# Tuning a nanobody against an iron-molybdenum cofactor biosynthesis domain protein

The starting design was a 114-residue nanobody that sat against a loop-rich face of its target, using all three CDRs and part of its framework. The target was a dinitrogenase iron-molybdenum cofactor biosynthesis domain-containing protein from Ignavibacteriota, possibly just one domain of it.

Target sequence: MKLLAIPNFGERISPRLDYAESLHLITVEENSVIKKETIKIIPHNLLDRINLIIGLKPNVVICDGLSDLIYNKLTENKIEVIPWIHGSVNEIIEKYLNGDIQVKATKI

Starting nanobody sequence: QVQLQESGGGLVQAGGSLRLSCAASGSISSIDFMGWYRQAPGKQREFVAISSDGEPYYAGSVKGRFTISRDNAKNTVYLQMNSLEPEDTAVYYCNVLAGRRDYWGQGTQVTVSA

All structures and effects on binding described here were computed, not measured. Residues are numbered sequentially along each chain, not by an antibody scheme.

In the nanobody's CDR1, Asp32 and Phe33 leaned on the target's Trp84. Framework residues Tyr37 and Phe47, with Ile50 and Tyr57 of CDR2, covered target Phe9, Arg12, Pro15, Arg16 and Tyr19. In CDR3, Leu97 lay against the target's Gly65–Ser67 loop, while Arg100 and Asp102 formed salt bridges with target Asp68 and Arg16, respectively.

Each candidate was built from, and compared with, the best design so far, called the working design.

## F33H and Y58D

F33H in CDR1 with Y58D in CDR2 left predicted binding about the same. Phe33 had touched target Pro15, Arg16, Gly65 and Trp84. The smaller histidine kept Pro15 and Trp84 and added a hydrogen bond to the Pro15 backbone, perhaps offsetting the lost packing. Position 58 only grazed target Phe9 in either form. The starting design remained the working design.

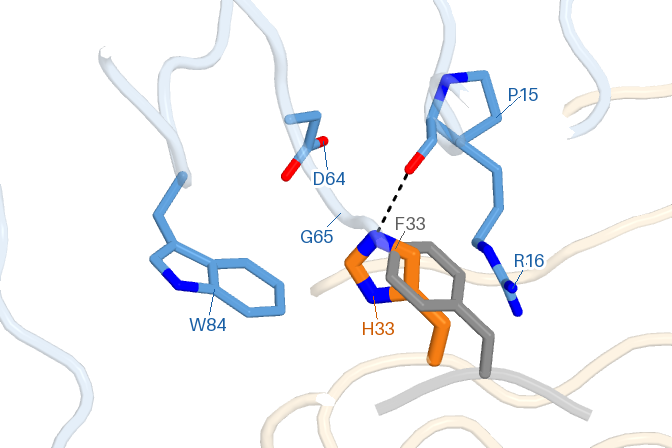
F33H near target Pro15, Arg16 and Trp84, with the old side chain gray, the new one orange and target residues blue. The close-ups each come from a single predicted structure, whose polar contacts are dashed; the text follows the consensus of the predictions, so the two can differ.

## Y57K and N95S

The candidate with Y57K in CDR2 and N95S in CDR3 was a poorer predicted binder. Tyr57 had rested on target Phe9, Arg12 and Pro15 and hydrogen-bonded to Arg12. Lysine kept only Phe9, and its positive charge probably made it a poor neighbor for the arginine. Ser95 lost the faint contact that asparagine had made with target Arg16. Neither mutation was kept.

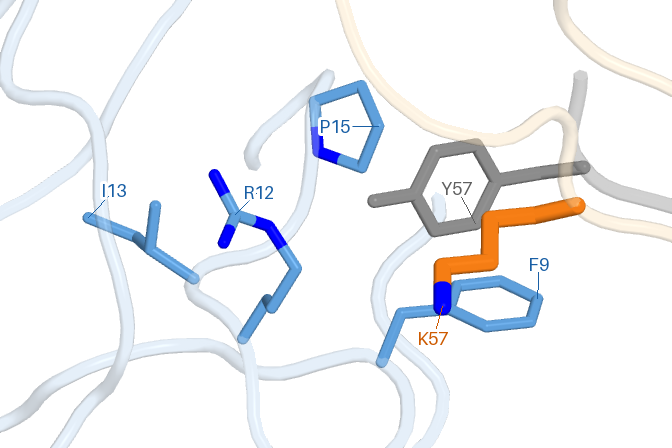
Y57K beside target Phe9, Arg12 and Pro15.

## I50E and D102E

With I50E in CDR2 and D102E in CDR3, predicted affinity fell sharply, and the pair was dropped. The nanobody could not be placed reliably, so only the old contacts offered clues. Glutamate may have been too polar to replace Ile50 against target Pro15, Arg16 and Tyr19. At 102, the charge was preserved, but a longer side chain could have misaligned the salt bridge to Arg16.

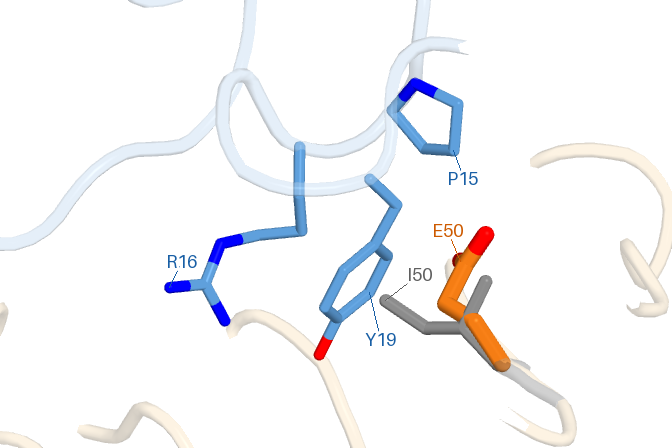
I50E, laid onto the earlier design's pose, with target Pro15, Arg16 and Tyr19.

## L97V and D102M

The CDR3 mutations L97V and D102M were predicted to impair binding severely and were discarded. No dependable pose emerged. Leu97 had reached target Arg16, Gly65, Leu66, Ser67 and Trp84, a span that valine may be too short to cover. Methionine had no charge with which to replace Asp102's salt bridge.

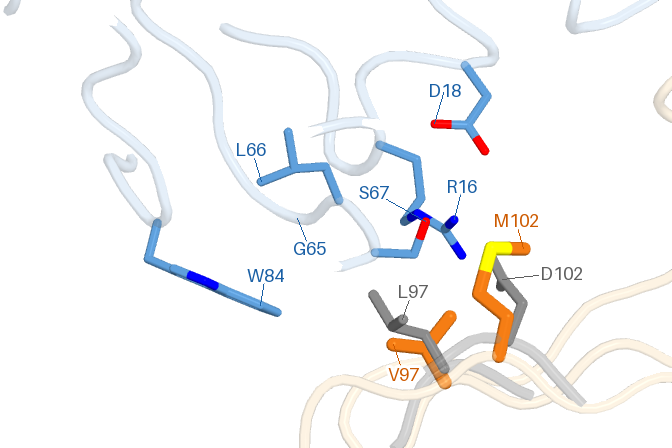
L97V and D102M, laid onto the earlier design's pose, near target Arg16, Asp18, Leu66 and Trp84.

## Y57H and R100G

Y57H in CDR2 with R100G in CDR3 was predicted to improve binding. His57 still touched target Phe9 and Pro15, but exchanged tyrosine's Arg12 contacts for packing and a hydrogen bond with target Tyr19. Gly100 gave up the salt bridge to target Asp68 while retaining the backbone-to-backbone hydrogen bond with it.

The arginine side chain was evidently dispensable in this combination, although the gain could not be assigned to either mutation. Both entered the working design.

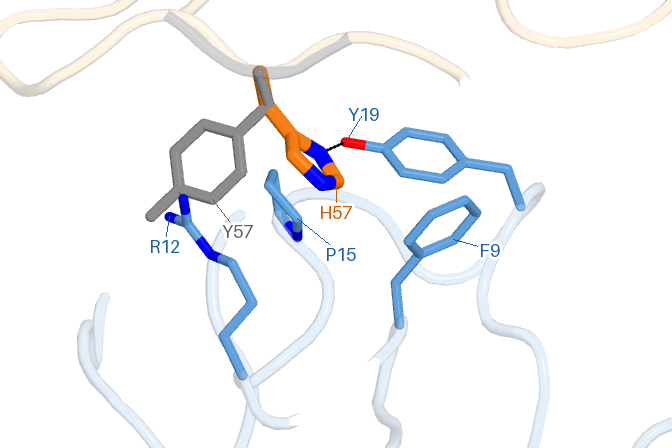
Y57H near target Phe9, Pro15 and Tyr19, with the old binder laid onto the new pose.

## H57L and D102N

The calculation strongly disfavored H57L in CDR2 with D102N in CDR3. The candidate's placement was uncertain, but both mutations removed polar interactions: leucine could not reproduce His57's hydrogen bond to target Tyr19, and asparagine, though shaped like aspartate, could not form a salt bridge with target Arg16. The working design was unchanged.

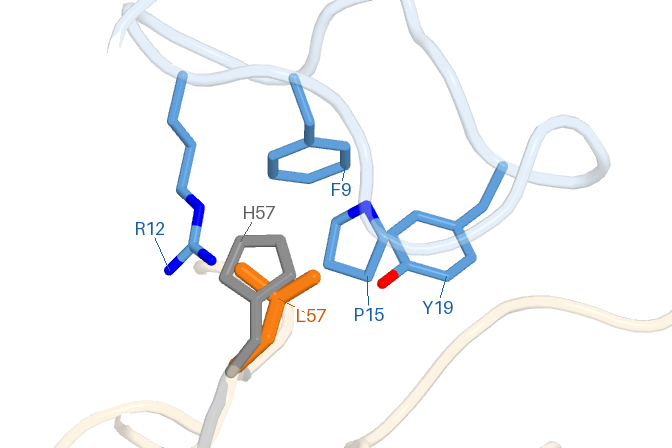
H57L, laid onto the earlier design's pose, beside target Phe9, Pro15 and Tyr19.

## S29F and F33Y

Predicted affinity rose with the CDR1 mutations S29F and F33Y. Position 29 had no lasting target contact before or after. Tyr33 kept phenylalanine's contacts with target Arg16, Gly65 and Trp84, left Pro15, and reached Asp64, forming a hydrogen bond with it.

A hydroxyl that supplied a polar partner while preserving the ring was the likeliest explanation, though an indirect effect of Phe29 remained possible. Both mutations were carried forward.

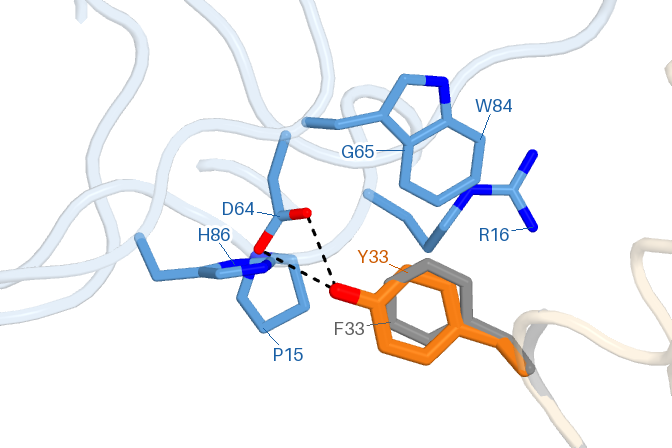
F33Y among target Arg16, Asp64, Gly65 and Trp84.

## Y33G and I50W

Combining Y33G in CDR1 with I50W in CDR2 gave a far poorer predicted binder, which was set aside. It had no trustworthy pose. Glycine removed both the ring that lay on target Trp84 and the hydroxyl that met Asp64. Tryptophan may also have been too bulky for the space Ile50 occupied against target Pro15 and Arg16.

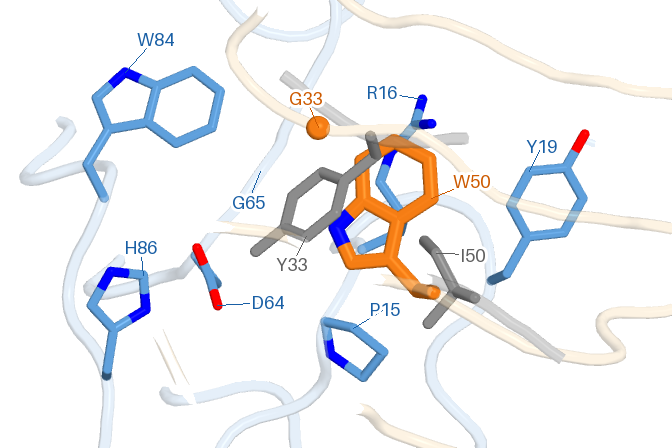
Y33G and I50W with target Pro15, Arg16, Asp64 and Trp84.

## H57E and L97F

H57E in CDR2 and L97F in CDR3 were together predicted to diminish binding greatly, and neither was retained. The resulting complex was too uncertain to interpret. Glutamate put a charge where histidine's ring had met target Phe9, Pro15 and Tyr19. Phenylalanine preserved hydrophobicity at 97, but its flat ring may not have fitted leucine's niche by the target's Gly65–Ser67 loop.

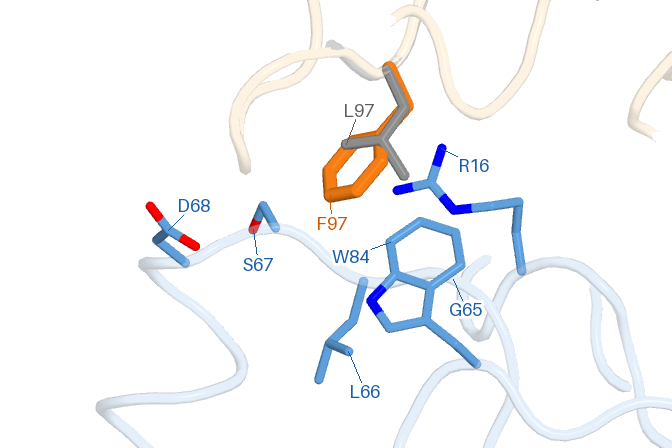
L97F, laid onto the earlier design's pose, near target Arg16, Leu66, Ser67 and Trp84.

## G99F and G100E

Predicted affinity fell steeply with G99F and G100E in CDR3, so both glycines stayed. Gly99 had brushed target Asp68, and Gly100 had bonded to its backbone. With no credible pose for the candidate, the cause was open: glutamate may have been repelled by Asp68, or replacing both glycines may have restricted the loop's shape.

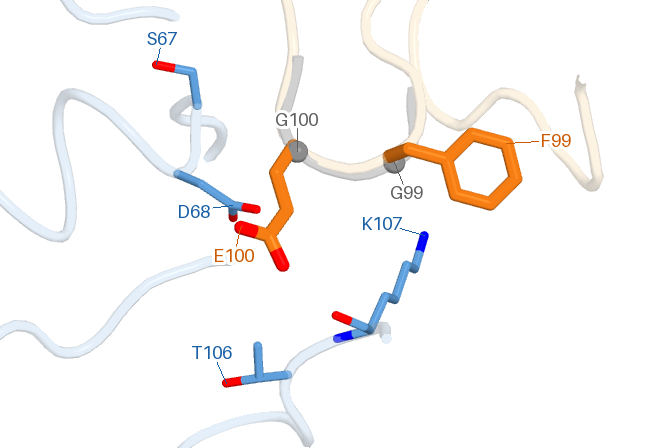
G99F and G100E, laid onto the earlier design's pose, near target Ser67 and Asp68.

## G100H and D102W

The CDR3 pair G100H and D102W was heavily disfavored by the calculation and was rejected. The nanobody adopted a different pose. The backbone bond to target Asp68 and the salt bridge to Arg16 were gone, and His100 found no stable partner. Trp102 instead lay along target Ile41 to His44 and hydrogen-bonded to His44. These new contacts apparently did not compensate for the lost arrangement.

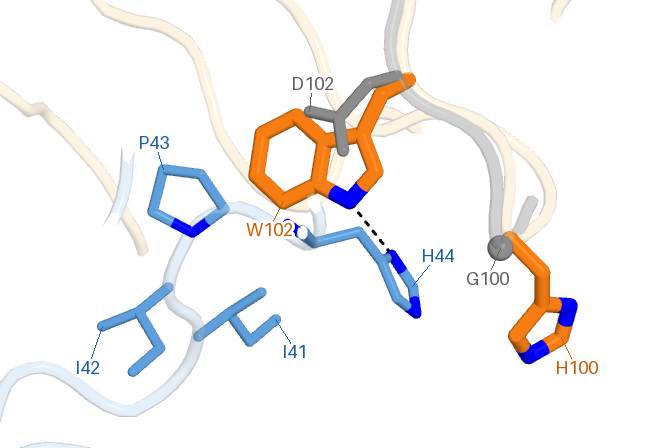
G100H and D102W with target Ile41 to His44, the old binder laid onto the new pose.

## H57M, L97Y and G99H

H57M in CDR2, with L97Y and G99H in CDR3, was predicted to impair binding greatly. No convincing pose was found. Methionine lacked the polar ring that His57 had presented to target Tyr19, tyrosine may have crowded Leu97's niche beside target Trp84, and histidine added bulk near target Asp68. Any of these could have contributed, and none was adopted.

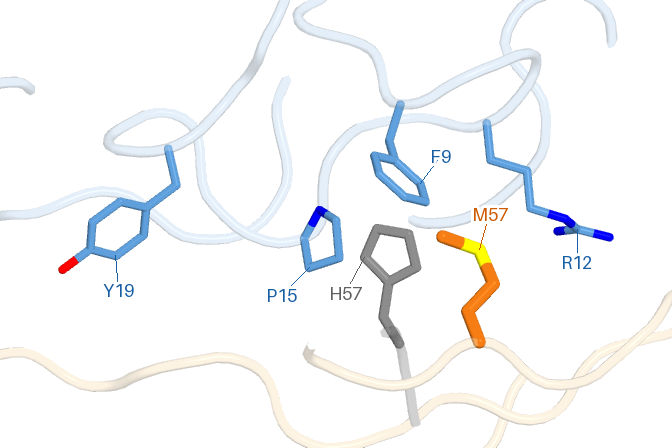
H57M near target Phe9, Pro15 and Tyr19.

## S30V and Y33H

The CDR1 mutations S30V and Y33H made a much poorer predicted binder and were not kept. Val30 touched target Lys107, where serine had made no lasting contact. His33 again met target Pro15 and Trp84 and bonded to the Pro15 backbone, but lost tyrosine's contacts with Arg16, Asp64 and Gly65. The nanobody's Tyr37 also lost a hydrogen bond it had by then formed with target Asp18.

Histidine had earlier seemed a fair substitute for phenylalanine. Here it replaced tyrosine, and was probably too short to reach Asp64.

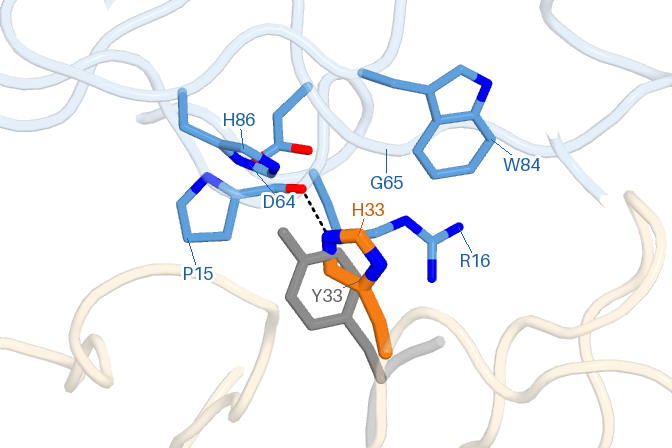
Y33H with target Pro15, Asp64 and Trp84.

## I28V, S52A and P56G

The calculation favored I28V in CDR1 together with S52A and P56G in CDR2. Positions 28 and 56 stayed clear of the target, and Ala52 gained only a glancing contact with target Pro15. Elsewhere, the nanobody's Asp53 settled against target His86, while its Tyr37 and His57 lost packing with target Tyr19 and Phe9, respectively.

The contacts did not clearly explain the gain, although replacing proline with glycine may have let CDR2 relax. All three mutations joined the working design.

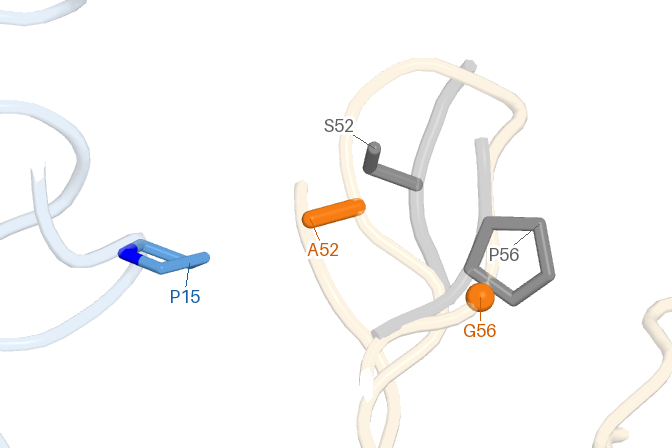
S52A and P56G near target Pro15.

## Y33F and E55D

With Y33F in CDR1 and E55D in CDR2, predicted affinity fell a long way. Phe33 returned to its original packing, without the hydrogen bond to target Asp64. Glu55 had been forming a salt bridge with target Arg12, whereas the shorter aspartate made no lasting contact. Both mutations were chemically conservative, yet each removed a polar link, which plausibly explained the result. Tyr33 and Glu55 were retained.

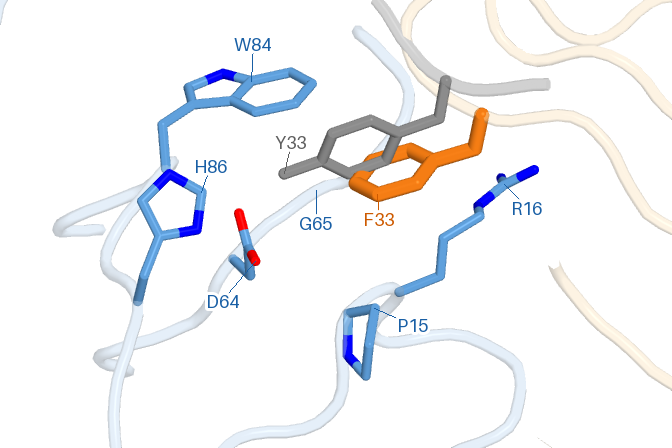
Y33F near target Pro15, Arg16, Asp64 and Trp84.

## A52G and G100L

A52G in CDR2 with G100L in CDR3 was predicted to diminish binding markedly, and the working design stood. Gly52 lost alanine's light touch on target Pro15. Leu100 kept the backbone bond to target Asp68 and added packing on Asp68 and Trp84. However, the nanobody's Tyr33, Ile50 and Asp53 slipped off target Gly65, Pro15 and His86, respectively, with Tyr33 and Ile50 picking up other contacts. Extra local packing may have come at the expense of the overall fit.

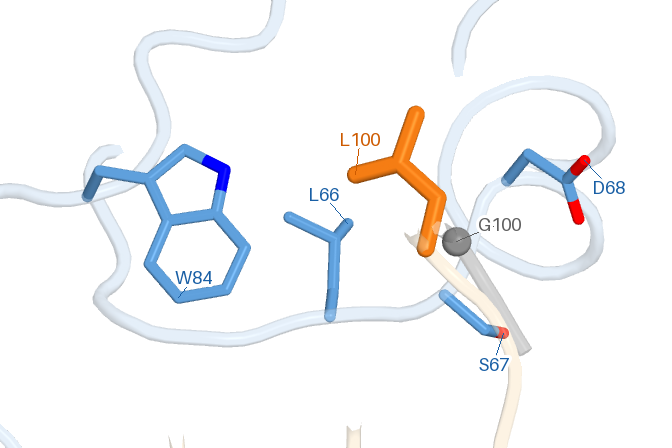
G100L beside target Ser67, Asp68 and Trp84.

## L97R and G100E

L97R and G100E in CDR3 produced a far poorer predicted binder and were discarded. The pose changed. Arg97 left leucine's niche for target Ile41 and His44, bonding to the Ile42 backbone but approaching the like-charged Arg49. Glu100 lost the backbone bond to target Asp68 and only skimmed His44. In the original pose, these residues would have faced the like charges of target Arg16 and Asp68, which may explain the move.

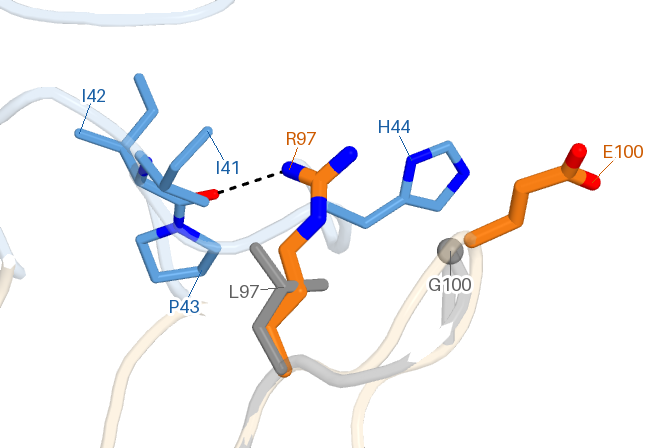
L97R and G100E with target Ile41 to His44, the old binder laid onto the new pose.

## The final design

The best design overall carried I28V, S29F, F33Y, S52A, P56G, Y57H and R100G. It was a far better predicted binder than the start, and its interface was modelled with confidence.

Final nanobody sequence: QVQLQESGGGLVQAGGSLRLSCAASGSVFSIDYMGWYRQAPGKQREFVAISADGEGHYAGSVKGRFTISRDNAKNTVYLQMNSLEPEDTAVYYCNVLAGGRDYWGQGTQVTVSA

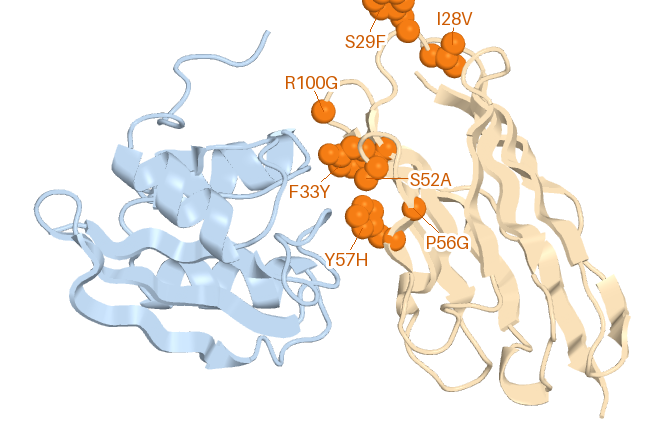
The whole final complex, with the target pale blue, the nanobody pale orange and side chains that differ from the start as orange spheres.

## What the predictions favor for this target

The modelled interface centered on the target's Pro15, Arg16, Asp64–Asp68 stretch and Trp84. The predictions favored tyrosine at nanobody position 33, offering a ring to Trp84 and a hydroxyl to Asp64, with medium-sized aliphatic side chains at Ile50 and Leu97. They also favored acids of suitable length opposite the target's arginines: Asp102 for Arg16 and Glu55 for Arg12.

At nanobody position 57, a ring with hydrogen-bonding ability fared best, and the final histidine rested on target Arg12 and Pro15. At 100, glycine sufficed for the backbone bond to target Asp68. The framework completed the interface, with Tyr37 bonding to target Asp18, Gln44 bonding to target His44, and Phe47 covering target Phe9 and Tyr19.

The predictions argued against replacing Asp102 or Leu97, even conservatively, shrinking Tyr33, shortening Glu55, putting charge or bulk at 50, enlarging Gly99, or placing an acid opposite target Asp68. Because mutations were always tested in combination, these preferences are inferences from recurring patterns and contacts, and are weakest for positions varied only once or twice.